Student: The target is an HTH dtxR-type domain-containing protein from Coprobacillaceae, possibly just one domain of it: MNHEPIKMHQSSEDYLEAILMITKEKGTCRSVDVANKLGFRKSSVSVAMAKLAAEGFIEKKDSGELFLTEKGLAISTDILERHEFFMNWLMDMGVEESVAYEDACCMEHAMSADSFRKIKEFVKGK

The starting nanobody, numbered sequentially, is: QVQLQESGGGLVQPGGSLRLSCAASGTGSLTDFVGWYRQAPGKERELVASIIFGRNIYYAESVEGRFTISRDNVKNTLYLQMNSLKPEDTAMYYCRDYLTKSWGQGTQVTVSS

Modelled complex:
Amino acid sequence: MNHEPIKMHQSSEDYLEAILMITKEKGTCRSVDVANKLGFRKSSVSVAMAKLAAEGFIEKKDSGELFLTEKGLAISTDILERHEFFMNWLMDMGVEESVAYEDACCMEHAMSADSFRKIKEFVKGK
Amino acid sequence: QVQLQESGGGLVQPGGSLRLSCAASGTGSLTDFVGWYRQAPGKERELVASIIFGRNIYYAESVEGRFTISRDNVKNTLYLQMNSLKPEDTAMYYCRDYLTKSWGQGTQVTVSS
Repeated sequence: MNHEPIKMHQSSEDYLEAILMITKEKGTCRSVDVANKLGFRKSSVSVAMAKLAAEGFIEKKDSGELFLTEKGLAISTDILERHEFFMNWLMDMGVEESVAYEDACCMEHAMSADSFRKIKEFVKGK
Repeated sequence: QVQLQESGGGLVQPGGSLRLSCAASGTGSLTDFVGWYRQAPGKERELVASIIFGRNIYYAESVEGRFTISRDNVKNTLYLQMNSLKPEDTAMYYCRDYLTKSWGQGTQVTVSS
């Protein structure tokens, strides 16, 4: 069995999801907001933001504001779709909202895109 | 299904203004992840402006200060107010919904003297 996280890019997805959610909550997002939300050292977040920018997932404006590019939005919104799907599915089965939220957060990173697609089709196809 | 339709394009002189509209219809509405792209002849489609969650607004450097993106959730319509138009703004303008991955058919903007 696999002893490591299911996805090699989980930390990148965590950063992109955090940027999306901070943007939703505050309207803007800076590296310090990411560090505070994830509980990581400022230096580690700075390195991660530079890597994400170099890979084309974010753009950092001169103001210090972080913007998701279309490439970054594709990943972060896919994670949001998974979160909403799992949260709704769990709540439909009677799981309380706060528990469903926490479990959905775990589930959204736990599988490949193909597995998620098949789960979604199975649940909706009854 | 979301269907997107742009309107408001036309021919204007340099320094003029236009307001583009993008209406959503069909079985859905615009999501919180929408924007405007443009494609000039012989060039790739480029992002012009986006509005995420109704309040996080991005502008390309080339249009910042001249263009304003907005949306009306009641009318389910995305707008692009274009002021101080320049010949380099000449392009086909497209509405995009990032979540549904939908494009509109486009509306032509031509800026020439």

Tutor: Every structure and change in binding here is a prediction, not a measurement.

Student: Is predicted binding gained or reduced with F33R/F53Y/R55Y/I57V? The binder's F33 rests on target T77, and F53 on L20, T23 and K24. R55 hydrogen-bonds to the backbone of K24 and E25, while I57 grazes F67.

Tutor: Sharply reduced, so the start remains the incumbent. No reliable pose emerges. Adding charge at a packing position and removing R55's backbone bonds could both hurt.

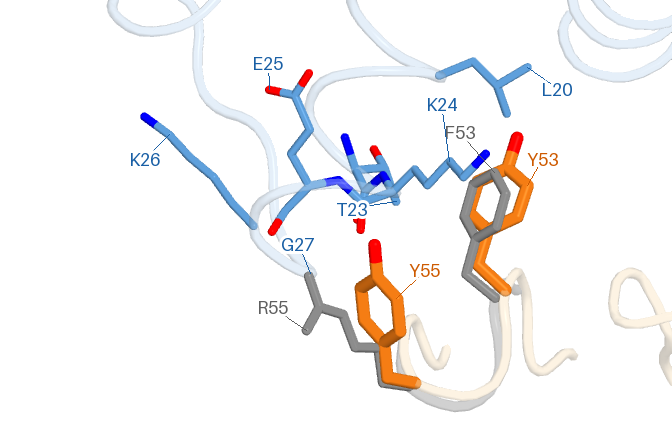
F53Y and R55Y overlaid on the incumbent's pose near target L20 and T23 to G27, with old side chains gray, new ones orange and target residues blue. These views use one predicted model apiece and draw its polar contacts as dashes; the discussion ignores those that don't recur across predictions.

Student: Rank F33I/I57T, at the binder's contacts with T77 and F67, against the incumbent. Which is predicted to bind more strongly?

Tutor: The incumbent, by far. The variant cannot be placed with confidence. Both side chains shrink, possibly leaving too little packing in this setting.

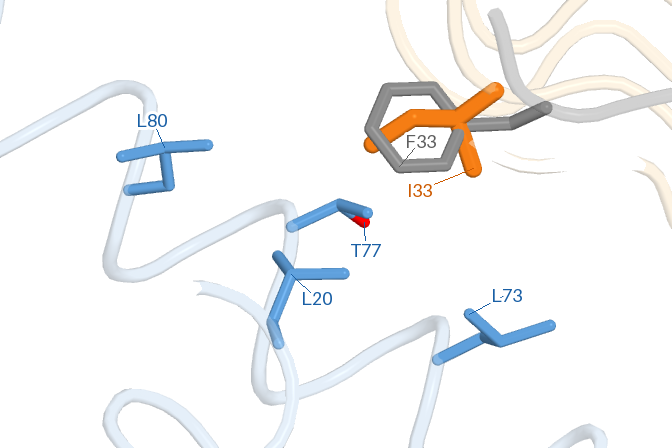
F33I beside target L20, L73, T77 and L80.

Student: Is the binder improved by F33E/L99F? F33 lies against target T77, which L99 only brushes.

Tutor: It appears not; predicted binding worsens greatly, and the pose is uncertain. Glutamate may be costly to bury among the target's nearby leucines, though L99F could also contribute.

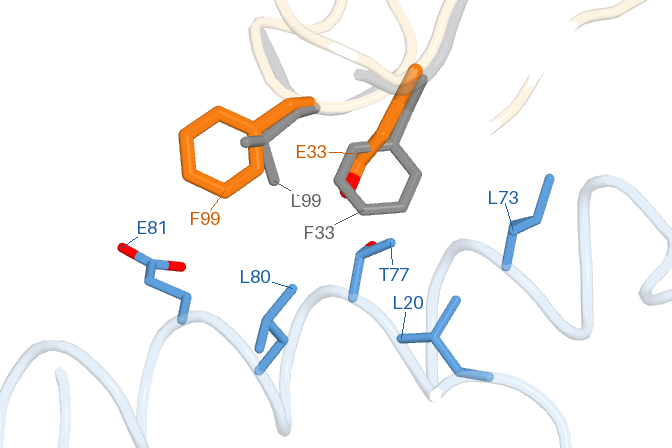
F33E and L99F overlaid on the incumbent's pose near target L73, T77 and L80.

Student: How does R55Y/Y98S affect the computed favourability of binding? R55 bonds to the target's backbone, and Y98 lies against its E70 and L73.

Tutor: It goes down, with no dependable pose. Tyrosine cannot reproduce arginine's array of hydrogen-bond donors, and serine gives up a ring's packing surface, so either might be responsible.

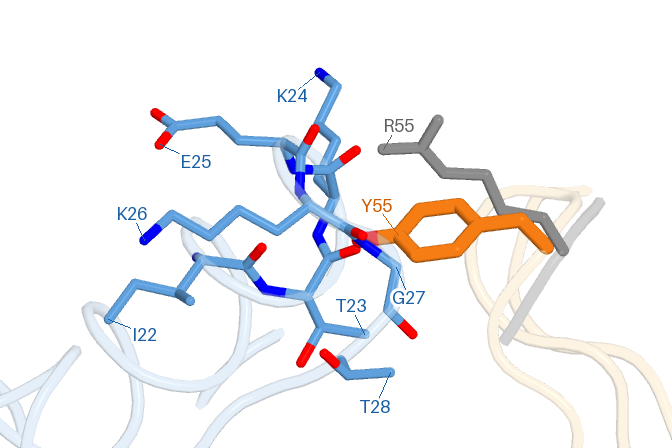
R55Y overlaid on the incumbent's pose near target K24 to G27.

Student: Is binding gained or reduced with F53E/Y98R? The binder's rings cover L20, T23 and K24 on one side, and E70 and L73 on the other.

Tutor: Greatly reduced in the prediction, and the placement is unresolved. The new charges might seem to complement target K24 and E70, but covering the leucines probably matters more.

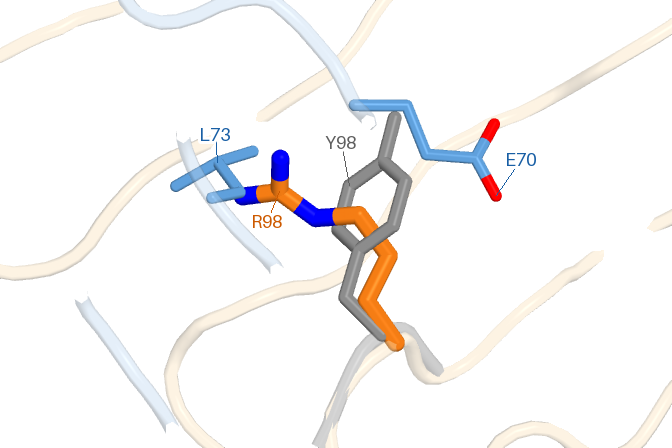
Y98R overlaid on the incumbent's pose near target E70 and L73.

Student: How does N56Y/Y58W/R96E/Y98L rank? N56 touches target T23 and bonds to G27's backbone. Y58 bonds to E59 and lies against K61 and F67. R96 forms a salt bridge with E70, which Y98 touches along with L73.

Tutor: The incumbent is predicted to bind far more strongly, and the variant finds no convincing pose. R96E could repel target E70, and the bigger rings may crowd the interface.

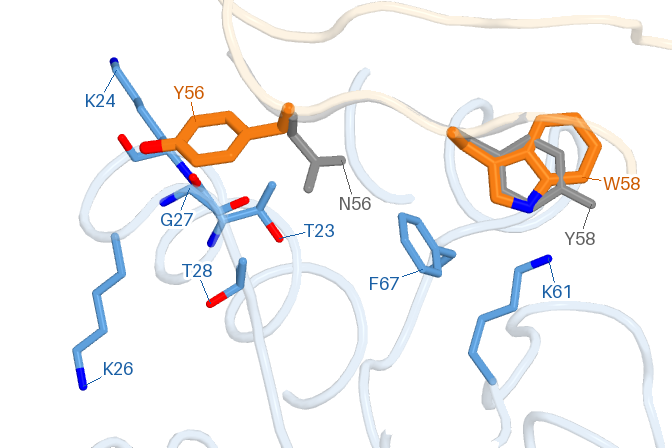
N56Y and Y58W overlaid on the incumbent's pose near target T23, G27, K61 and F67.

Student: Does F33H/F53Y/R55K/N56S improve the binder? These positions meet target T77, the L20 to K24 stretch, and the backbone through G27.

Tutor: It appears not; modelled binding is much worse, without a trustworthy pose. The swaps look mild, but more polar rings and altered hydrogen-bond reach may add up.

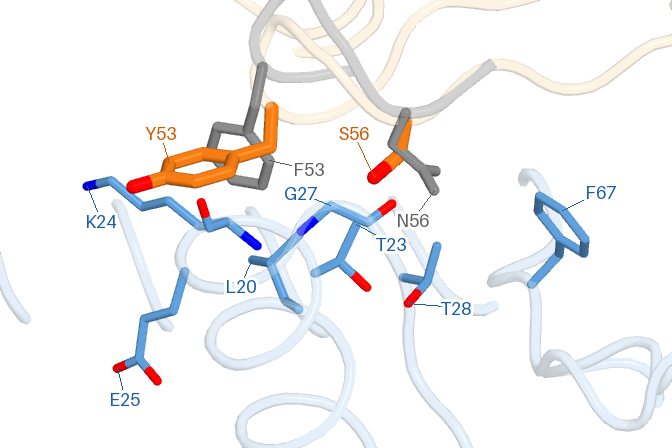
F53Y and N56S overlaid on the incumbent's pose near target L20, T23, K24 and G27.

Student: What happens to the favourability of binding with I52L/Y98F? Both binder residues touch target L73, and Y98 also touches E70.

Tutor: It is predicted to go up, making this the incumbent. L52 and F98 keep the same partners, so the contacts don't explain the gain. A reshaped side chain or a less polar ring may suit L73 better.

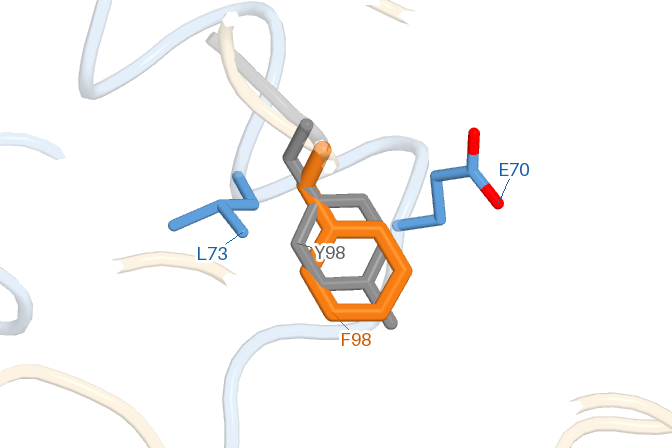
Y98F beside target E70 and L73.

Student: Is binding gained or reduced with N56S/Y58R/Y59F/F98L? N56 meets target T23 and G27, and Y58 meets E59, K61 and F67. The binder's Y59 bonds through its backbone to K61, and F98 covers E70 and L73.

Tutor: Heavily reduced, by prediction, with no clear pose. Arginine near target K61 could be repelled, while serine and leucine offer less reach and surface.

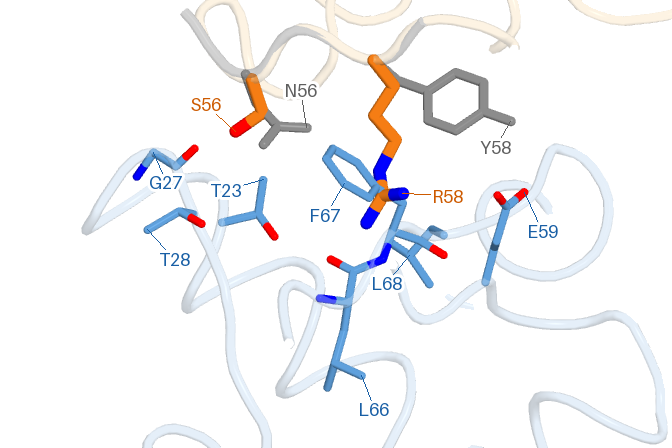
Y58R and N56S overlaid on the incumbent's pose near target T23, G27, E59 and F67.

Student: Rank N56Q/Y58N against the incumbent. N56 bonds to target G27, while Y58 bonds to E59 and leans on K61 and F67.

Tutor: The incumbent is expected to bind much more strongly. The variant's pose is uncertain, so I can only suggest that the amides fail to make up for the lost ring here.

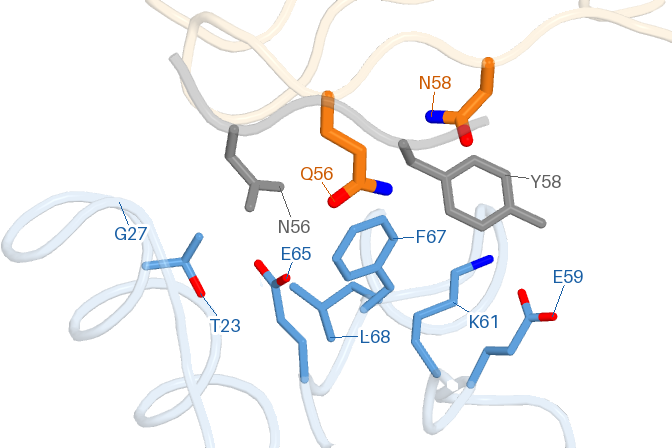
N56Q and Y58N near target T23, G27, E59, K61 and F67.

Student: Is the binder improved by F33I/F53W/N56Q/Y58N? F33 currently touches target L73 and T77, F53 covers L20, T23 and K24, and N56 and Y58 have the partners just described.

Tutor: It appears so; predicted binding improves, and this becomes the incumbent. W53 keeps phenylalanine's partners, reaches L80 and hydrogen-bonds to L20's backbone. Q56 sits against T23 and F67 and bonds to E65 and L66's backbone. N58 bonds to K61 and touches F67, while I33 keeps T77.

Elsewhere, the binder's Y37 and L47 gain packing on E70, and L99 on T77. The R96 salt bridge, Y59's backbone bond and F98's contact with E70 disappear. Three of these mutations appeared in losing variants, so context evidently matters. Tryptophan's larger ring and NH donor may support a new fit, but its effect is not isolated.

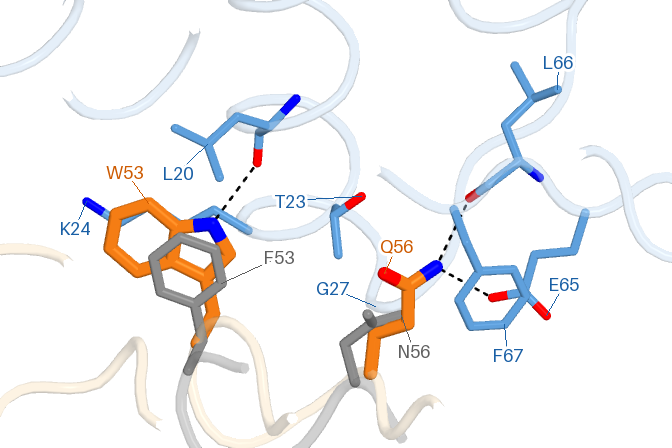
N56Q and F53W beside target L20, T23, K24, E65, L66 and F67.

Student: How does N58M/K101F affect favourability? N58 bonds to target K61 and touches F67, while K101 forms salt bridges with D78 and E81.

Tutor: It falls steeply in the prediction. M58 still touches F67 but loses the hydrogen bond, and F101 merely rests against the two acids. Both swaps leave charged target groups without a polar partner, which probably explains the drop.

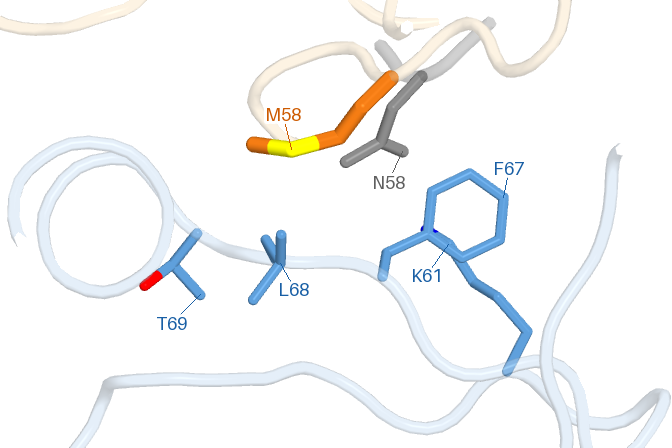
N58M near target K61 and F67.

Student: Is binding gained or reduced with I33V/L52I/W53F/N58Y? I33 touches target T77 and L52 touches L73. W53 spans L20 to L80, and N58 bonds to K61.

Tutor: The prediction is a large reduction. V33 only skims L73 and T77, and I52 keeps L73. F53 loses L80 and the backbone bond, and Y58 has no lasting contact. R55's bonds to K24 and E25 vanish too, as does Q56's to E65, suggesting that the whole CDR2 loop sits less well.

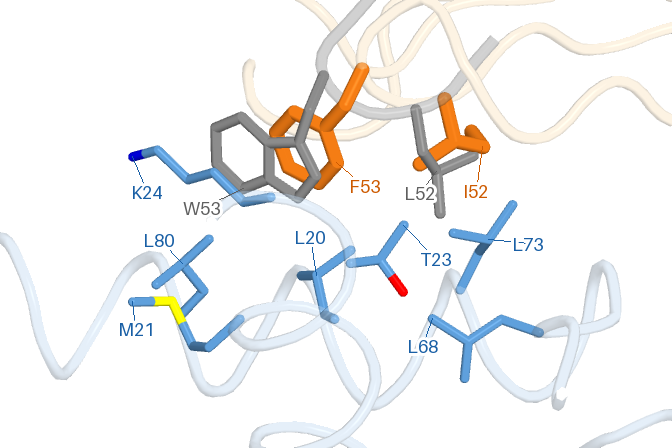
W53F and L52I near target L20, T23, K24, L73 and L80.

Student: How does V34L/I57T rank? The binder's V34 has no consistent target contact, and I57 just grazes F67.

Tutor: The variant is predicted to be stronger and becomes the incumbent. L34 still makes no lasting contact, and T57 still grazes F67. However, L52 now reaches target L20 and T23, and N58 gains a bond to E59. The benefit may be indirect, through how the loops are supported.

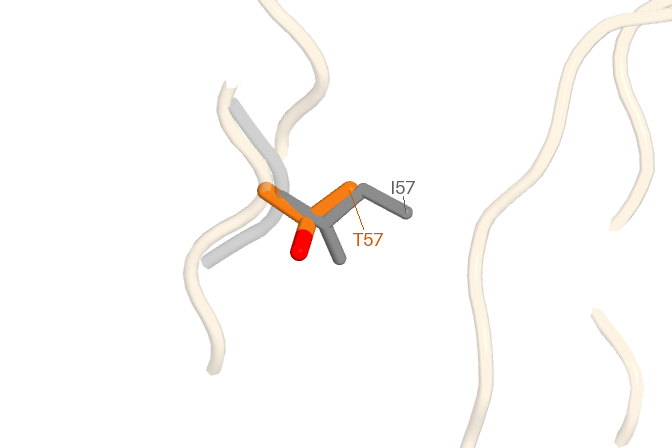
I57T, with no target residue close enough to be drawn.

Student: Does I33L/L52T improve the binder? I33 now sits against target L20 and T77, and L52 against L20, T23 and L73.

Tutor: It appears not; computed binding is far worse, and no pose is convincing. Threonine is shorter and more polar, probably a poor match for two leucines, and the changed branching at 33 may add to that.

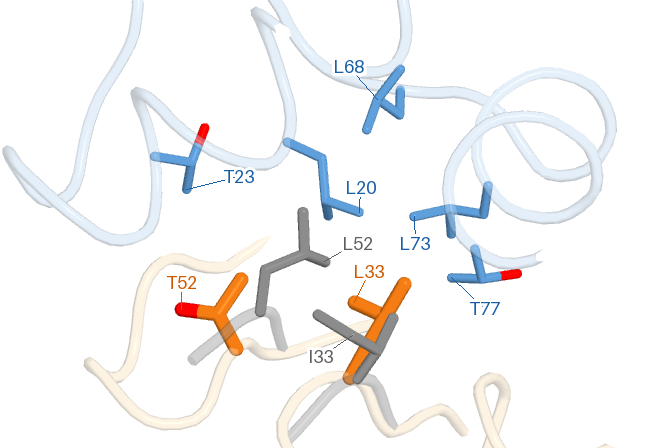
L52T and I33L overlaid on the incumbent's pose near target L20, T23, L73 and T77.

Student: How does L52I/W53F affect favourability? L52 covers target L20, T23 and L73. W53 bonds to L20's backbone and covers L20, T23, K24 and L80.

Tutor: It is predicted to drop sharply. I52 loses L20, and F53 loses T23, L80 and the hydrogen bond. The binder's L99 picks up L80, but its E64 loses a salt bridge with target K61. Leucine and tryptophan together seem to fill this surface better than the original pair.

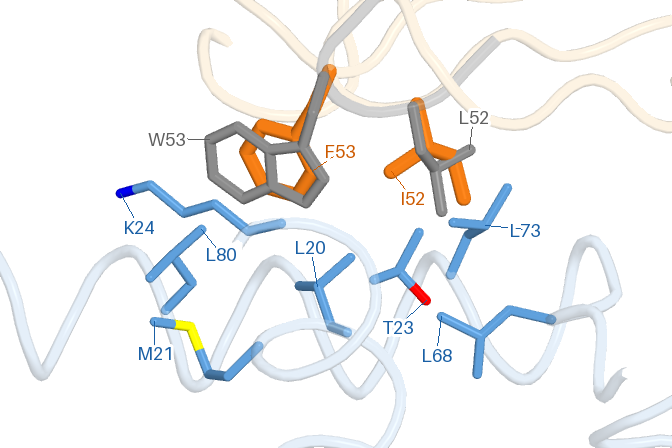
W53F and L52I beside target L20, T23, K24, L73 and L80.

Student: Which design comes out best overall?

Tutor: The one carrying F33I/V34L/I52L/F53W/N56Q/I57T/Y58N/Y98F, predicted to bind far better than the start, with a confidently modelled interface: QVQLQESGGGLVQPGGSLRLSCAASGTGSLTDILGWYRQAPGKERELVASILWGRQTNYAESVEGRFTISRDNVKNTLYLQMNSLKPEDTAMYYCRDFLTKSWGQGTQVTVSS

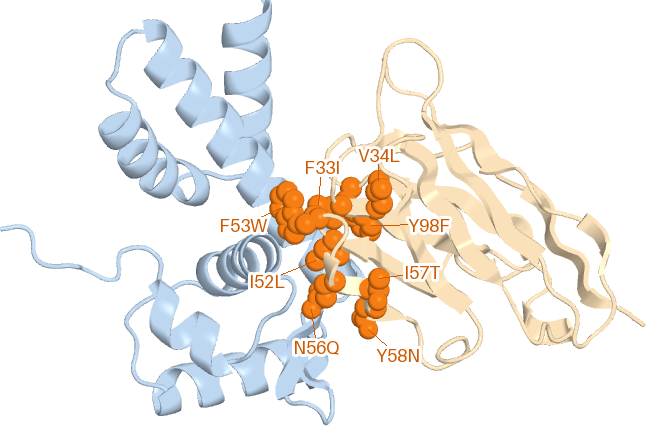
The whole final complex, with the target pale blue, the binder pale orange and side chains that differ from the start as orange spheres.

Student: What does this target want from a binder?

Tutor: The predictions favor hydrophobic cover over its helical surface at L20, T23, L73, T77 and L80. The binder's I33, L52, W53, F98 and L99 provide it, with W53 also bonding to the backbone.

Around that patch they favor matched polar partners. Binder R55 bonds to the backbone of K24 to K26, Q56 to E65 and L66, N58 to E59 and K61, and Y37 to E70. Binder E64 pairs with target K61, and K101 with D78 and E81.

They disfavor variants that put charges at 33, 53 or 98, shrink L52 or W53, replace R55, or make 58 and 101 nonpolar. Every trial combines mutations, so these preferences are inferences, and a residue that fares badly in one combination may fit well in another.